Researcher: The target is Glyoxalase-like domain-containing protein: MHRSRVSTVLIDVPREQASRSAQFWAGALGVRADSPPGEPQYVTLHGALPGLVTAVQALEEGEARYHLDIETDDVDAEVERLVGLGAVEESSWQGCRTLRVPGGQLVCVIPLHSDPDEFAARATSWP

The starting nanobody, numbered sequentially, is: QVQLVESGGGLVQPGGSLRLSCAASGFTLSRYWMYWVRQAPGKGPEWLSHMSFGGNIIKYTDSVKGRFTISRDNAKNTLYLQMNSLKPDDTAVYYCVAVTGRFTSVYYWGQGTQVTVSS

Co-folded model of the target and the binder:
């Protein structure tokens, strides 16, 4: 038994476009934007989507895209569950456990990063 | 009632080593993202290193990479920063910071410990 939830919407852009893209989205959504300490590849768009982290991510390579993060208390179990549903784990993408789902989109499975009470309130439990 | 208390600072010669400790009380340290930040006189805070829940992600700023090591002892509820090959530019007050999430603005700061590197 483990728990998971969609925690984050990522707006992925080539590194060269990241500053301009972050400025655009902060303006378009009317939100404050800044980077977490020590992680300048992210610009957090605070409060853009209720209940979700929304951020612009600078890519070292690859094309602009959107992806979702799934936050979980058991990464191995969640990856196994999603693979059982038809996802395929890719061996390397931005240093995370990245799955390609049916339809071609990417999902990153990541360990807990949210406030524990927020996670508990929003997560689904899996057998 | 959350408290972080740094210790292990002091005066050291260039090339020397120090190990900083950050003791946590009122919460379980391993359930937080943990950071080391320093502030030199007349300068703003500088992020040095951080560690995710359980230590799966560890990162360092370039100026300390290879010289400093962040680690944690869950049994003692304590975070560490091993500092080797110290330079005069490392002189600062060093803080540990506990963060409730990677993209949150809720931070708990320690009191700081002074590190002075000089001949």

Modeller: The structures and binding effects, however plausible, are computed rather than measured.

Researcher: What does K59R/F103Y do? The binder's Lys59 grazes target Glu39 and Gln41, while its Phe103 rests against target Pro36, Tyr42 and Val53.

Modeller: The pair is predicted to diminish binding. No reliable pose emerges. The added hydroxyl may suit that largely nonpolar patch poorly, but neither replacement is isolated.

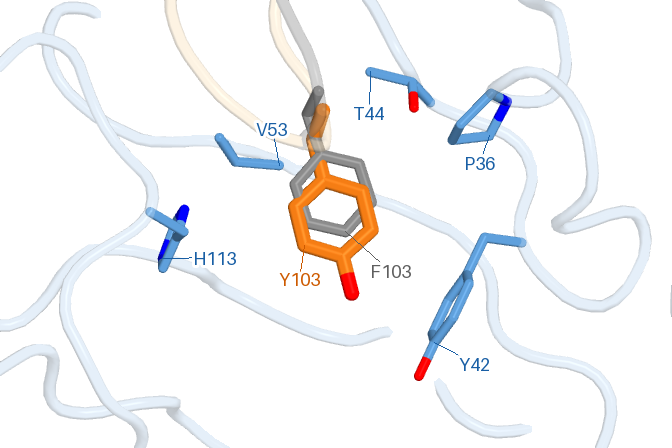
F103Y near target Pro36, Tyr42 and Val53, with the old side chain gray, the new orange and target residues blue. The close-ups each come from a single predicted structure, whose polar contacts are dashed; the text follows the consensus of the predictions, so the two can differ.

Researcher: And F53H/T100D/R102E? Binder Phe53 lies against target Leu112 and His113, and Thr100 brushes target residues 113–115. Arg102 makes a salt bridge to target Glu39 and a backbone hydrogen bond to His113.

Modeller: The modelled interaction gets weaker. The pose is uncertain, though the new carboxylates could be repelled by target Glu39 and Asp115.

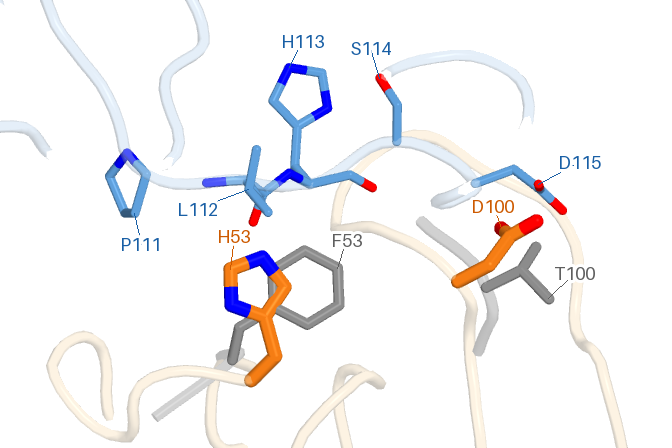
F53H/T100D overlaid on the earlier pose, near target Leu112, His113 and Asp115.

Researcher: What about N56D/T100K? Asn56 only skims target Pro111, and Thr100 is similarly loose beside Asp115.

Modeller: This variant is predicted to boost binding greatly and becomes the baseline. Asp56 settles against target Pro111, Lys100 forms a salt bridge with target Asp115, and Arg102 gains packing against target His113. Charge pairing probably helps, though either replacement could contribute.

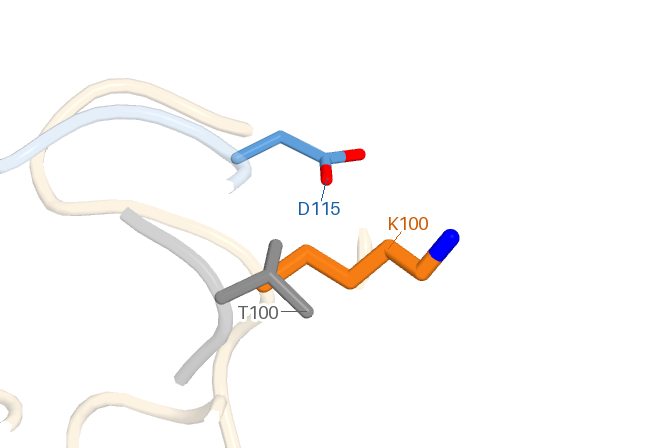
T100K beside target Asp115.

Researcher: How does Y35L/H50F fare? Tyr35 contacts target Pro37, and His50 contacts target Glu39.

Modeller: Predicted binding diminishes. Leu35 still meets target Pro37 and Phe50 covers target Gly38 and Glu39, but Asp56 loses its packing on target Pro111. Phenylalanine cannot hydrogen bond, so it may be a poorer neighbour for a carboxylate.

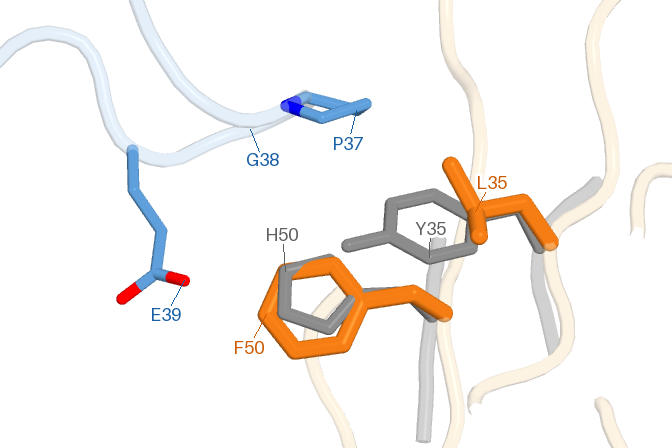
Y35L/H50F near target Pro37, Gly38 and Glu39.

Researcher: And G101L/F103S? Gly101 grazes target residues 113–115, while Phe103 nestles among target Pro36, Tyr42, Val53 and His113.

Modeller: The modelled interaction gets much weaker, with no dependable pose. Serine probably gives up the aromatic packing, and leucine may crowd or stiffen the CDR3 loop.

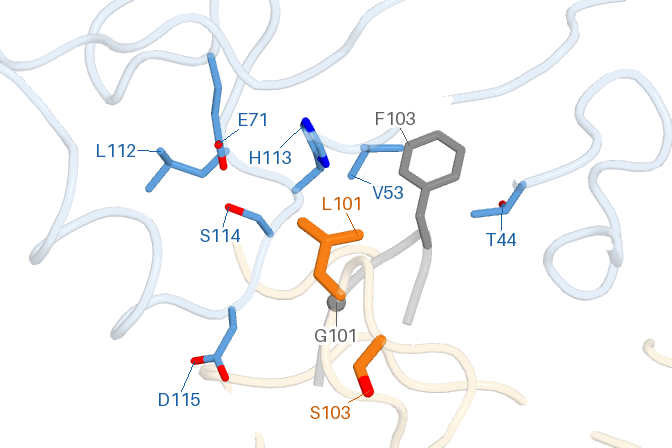
G101L/F103S overlaid on the earlier pose, near target Thr44, Val53 and His113.

Researcher: What happens with G54V/T104S/S105D? Gly54 and Thr104 have no consistent partners, and Ser105 hydrogen bonds to target Arg32.

Modeller: These replacements are predicted to boost binding, and all are carried forward. Asp105 forms a salt bridge with target Arg32 and lies against both it and His46, while Lys100 gains packing against target Asp115. Val54 and Ser104 make no lasting contact, so the new charge pair is the likeliest explanation, although it isn't isolated.

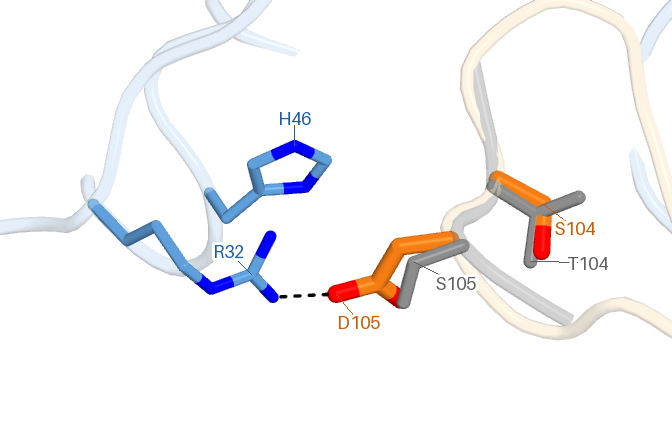
T104S/S105D near target Arg32 and His46.

Researcher: And D56L/K59R/G101S? In this baseline, Asp56 skims target Pro111, Lys59 has a salt bridge to target Glu39, and Gly101 brushes target residues 113–115.

Modeller: Predicted binding diminishes sharply. Ser101 reaches target Ser114, but Leu56 finds no partner, Arg59 fails to keep the salt bridge, and Asp105 loses packing against target Arg32. Arginine preserves the charge, so its shape may be at fault, as may the loss of Asp56.

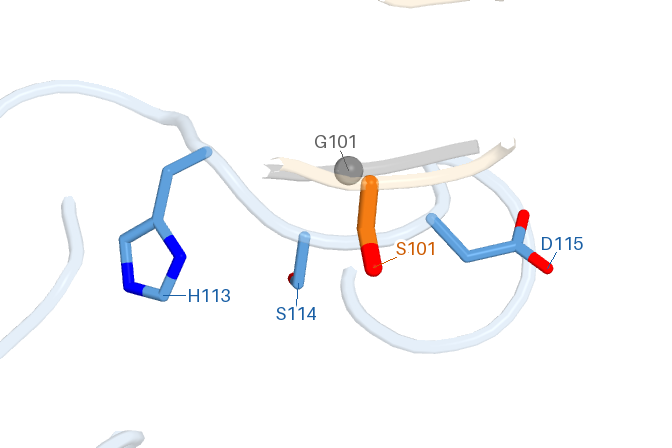
G101S beside target His113, Ser114 and Asp115.

Researcher: What about F53S/V106E? Binder Phe53 spans target Leu112, His113, Ser114 and Pro116, whereas Val106 has no regular contact.

Modeller: The modelled interaction gets stronger, making this the baseline. Ser53 merely grazes target Leu112, and Glu106 has no stable partner. However, Trp33 gains a hydrogen bond to the target's His113 backbone, and Val54 now meets target Pro111 and Leu112. Removing the ring may let its neighbours settle closer. That seems to outweigh losing the Lys100 bridge to target Asp115, along with the packing of Phe103 and Asp105 against target His113 and Arg32, respectively.

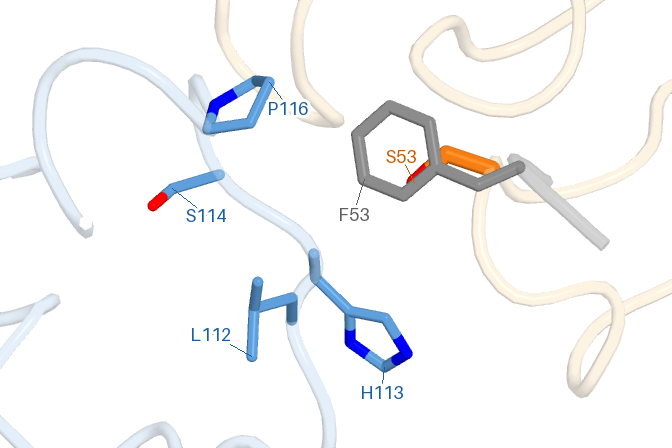
F53S near target Leu112, His113, Ser114 and Pro116.

Researcher: How about S53G/V54F/Y107W? Ser53 skims target Leu112, Val54 contacts target Pro111 and Leu112, and Tyr107 rests on target Pro37.

Modeller: That is predicted to diminish binding greatly. Trp107 keeps its proline contact, but Gly53 has no partner and Phe54 holds only target Leu112. The contacts just lost return, yet Asp56 gives up a hydrogen bond that it makes to target His113 in the baseline. The bulky ring may displace CDR2.

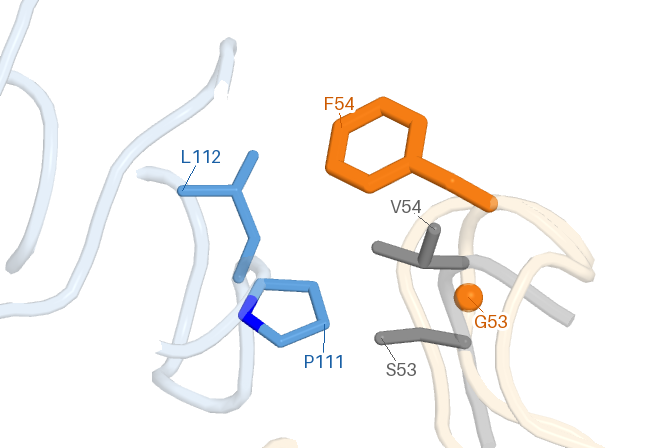
S53G/V54F near target Pro111 and Leu112.

Researcher: And T28S/D56R? Thr28 makes no consistent contact, while Asp56 lies against target His113 and hydrogen bonds to it.

Modeller: The modelled interaction becomes far weaker. Ser28 remains unengaged, Arg56 only brushes target Gly95, and Val54 loses both its partners. A long, positive side chain probably cannot fit where the short aspartate sits.

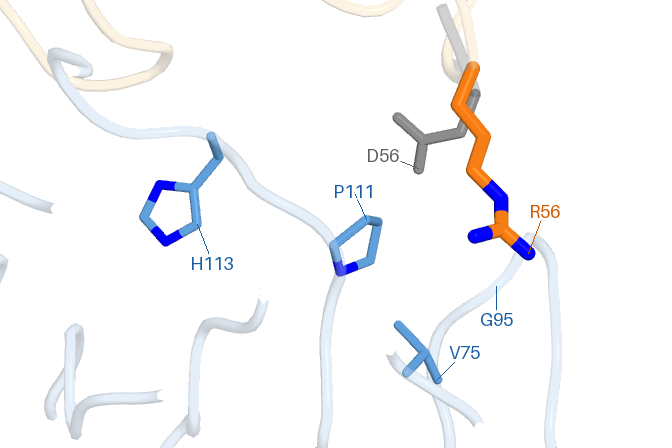
D56R near target Gly95, Pro111 and His113.

Researcher: What does R31N/H50G/I57V do? Arg31 contacts target Pro116 and pairs with Asp117. His50 covers target Gly38 and Glu39, and Ile57 meets target His113.

Modeller: Binding is predicted to diminish steeply. Asn31 keeps the proline contact without the salt bridge, Gly50 and Val57 disengage, and Asp56 leaves target His113. All three side chains shrink, so the losses may add up.

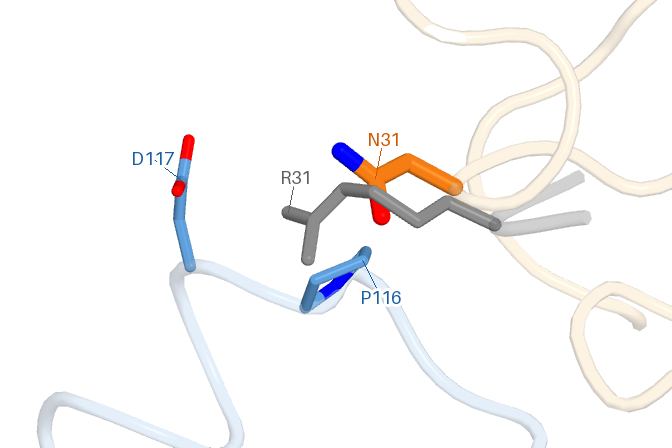
R31N beside target Pro116 and Asp117.

Researcher: And W33Y/D56E/K59T? Trp33 and Asp56 both hydrogen bond to target His113, and Lys59 pairs with target Glu39.

Modeller: A much weaker modelled interaction results. Tyr33 still touches the histidine, but both hydrogen bonds and the salt bridge disappear. Glu56 only grazes target Gln94, and His50 loses its packing. Keeping a ring or a charge apparently isn't enough when the reach changes.

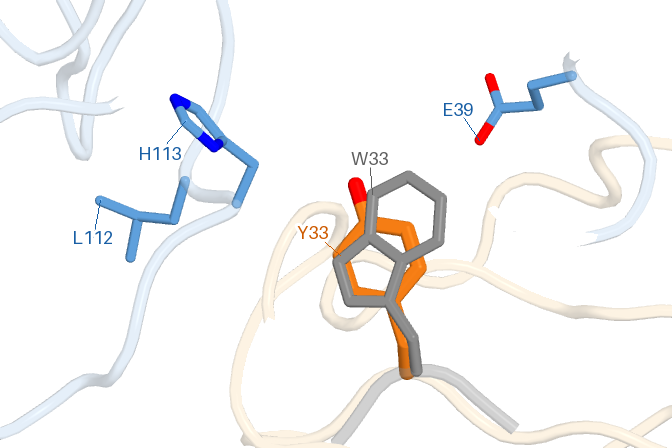
W33Y near target Glu39, Leu112 and His113.

Researcher: What about Y35I/H50N? Tyr35 sits on target Pro37, and His50 on target Gly38 and Glu39.

Modeller: The variant is predicted to diminish binding substantially. Ile35 still contacts target Pro37, and Asn50 hydrogen bonds to that proline's backbone, but Val54 and Asp56 lose target Pro111 and His113, respectively. The original rings may help position the binder across both loops.

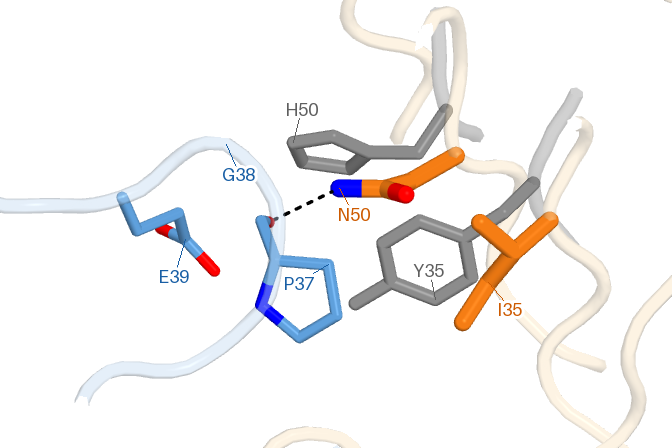
Y35I/H50N near target Pro37, Gly38 and Glu39.

Researcher: How does S53M/V54I compare? Ser53 lightly touches target Leu112, and Val54 rests against target Pro111 and Leu112.

Modeller: Predicted binding is essentially unchanged, so the baseline stays. Met53 reaches target Leu112, His113 and Pro116, and His50 gains a hydrogen bond to target Glu39. Meanwhile, Ile54 keeps only target Pro111, and Phe103 loses target Ala55. The gains and losses seem to cancel.

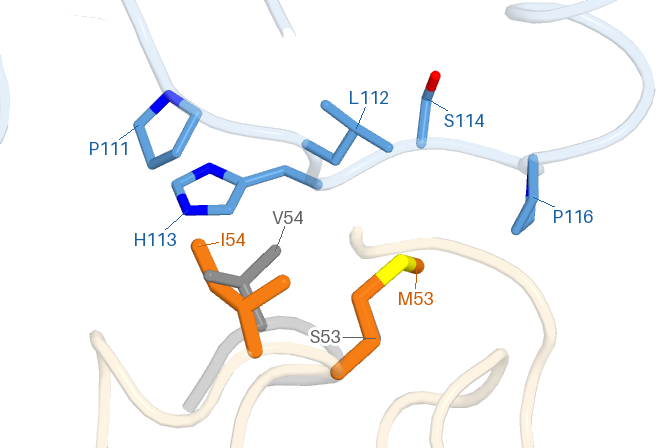
S53M/V54I near target Pro111, Leu112, His113 and Pro116.

Researcher: And V54T/I57V? Val54 has those same two partners, and Ile57 leans on target His113.

Modeller: The modelled interaction gets weaker. Thr54 just skims target Leu112, and both Val57 and Asp56 lose target His113. Added polarity and reduced bulk probably loosen CDR2.

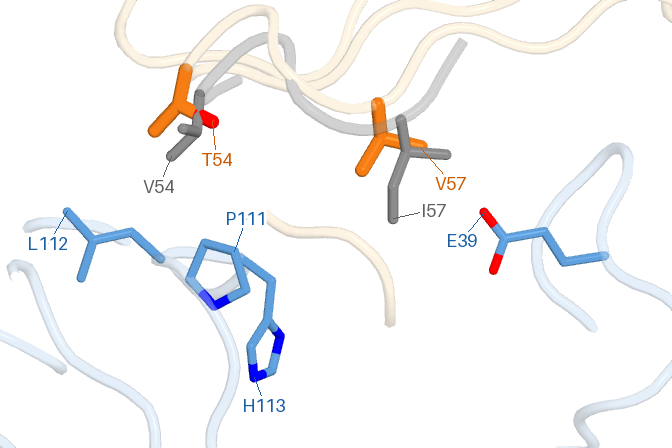
V54T/I57V near target Pro111, Leu112 and His113.

Researcher: Which design comes out best overall?

Modeller: The one carrying F53S/G54V/N56D/T100K/T104S/S105D/V106E. Its interface is modelled confidently, and it is predicted to bind far more strongly than the start: QVQLVESGGGLVQPGGSLRLSCAASGFTLSRYWMYWVRQAPGKGPEWLSHMSSVGDIIKYTDSVKGRFTISRDNAKNTLYLQMNSLKPDDTAVYYCVAVKGRFSDEYYWGQGTQVTVSS

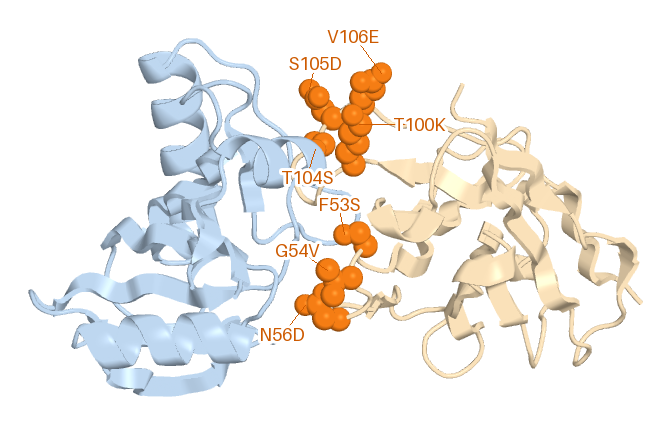
The final complex, with the target pale blue, the binder pale orange and side chains that differ from the start as orange spheres.

Researcher: So what does this target want from a binder?

Modeller: The predictions favor matched charges: Lys59 and Arg102 facing target Glu39, Arg31 and Lys100 facing target Asp117, and Asp105 facing target Arg32. They favor binder rings at Tyr35, Trp47, His50 and Tyr107 along the target's Pro37–Glu39 loop, and at Phe103 against target Pro36, Tyr42 and Val53. Target His113 suits hydrogen bonds from the binder's Trp33 and Asp56, plus packing from Ile57. Target Pro111 and Leu112 suit a modest aliphatic side chain at binder position 54, while position 53 needs no ring.

The predictions argue against replacing the binder's Asp56, shrinking its Ile57, removing its rings at 35, 50 or 103, or placing acids beside target Glu39 and Asp115. Since every variant combines replacements, these preferences for single positions remain inferences.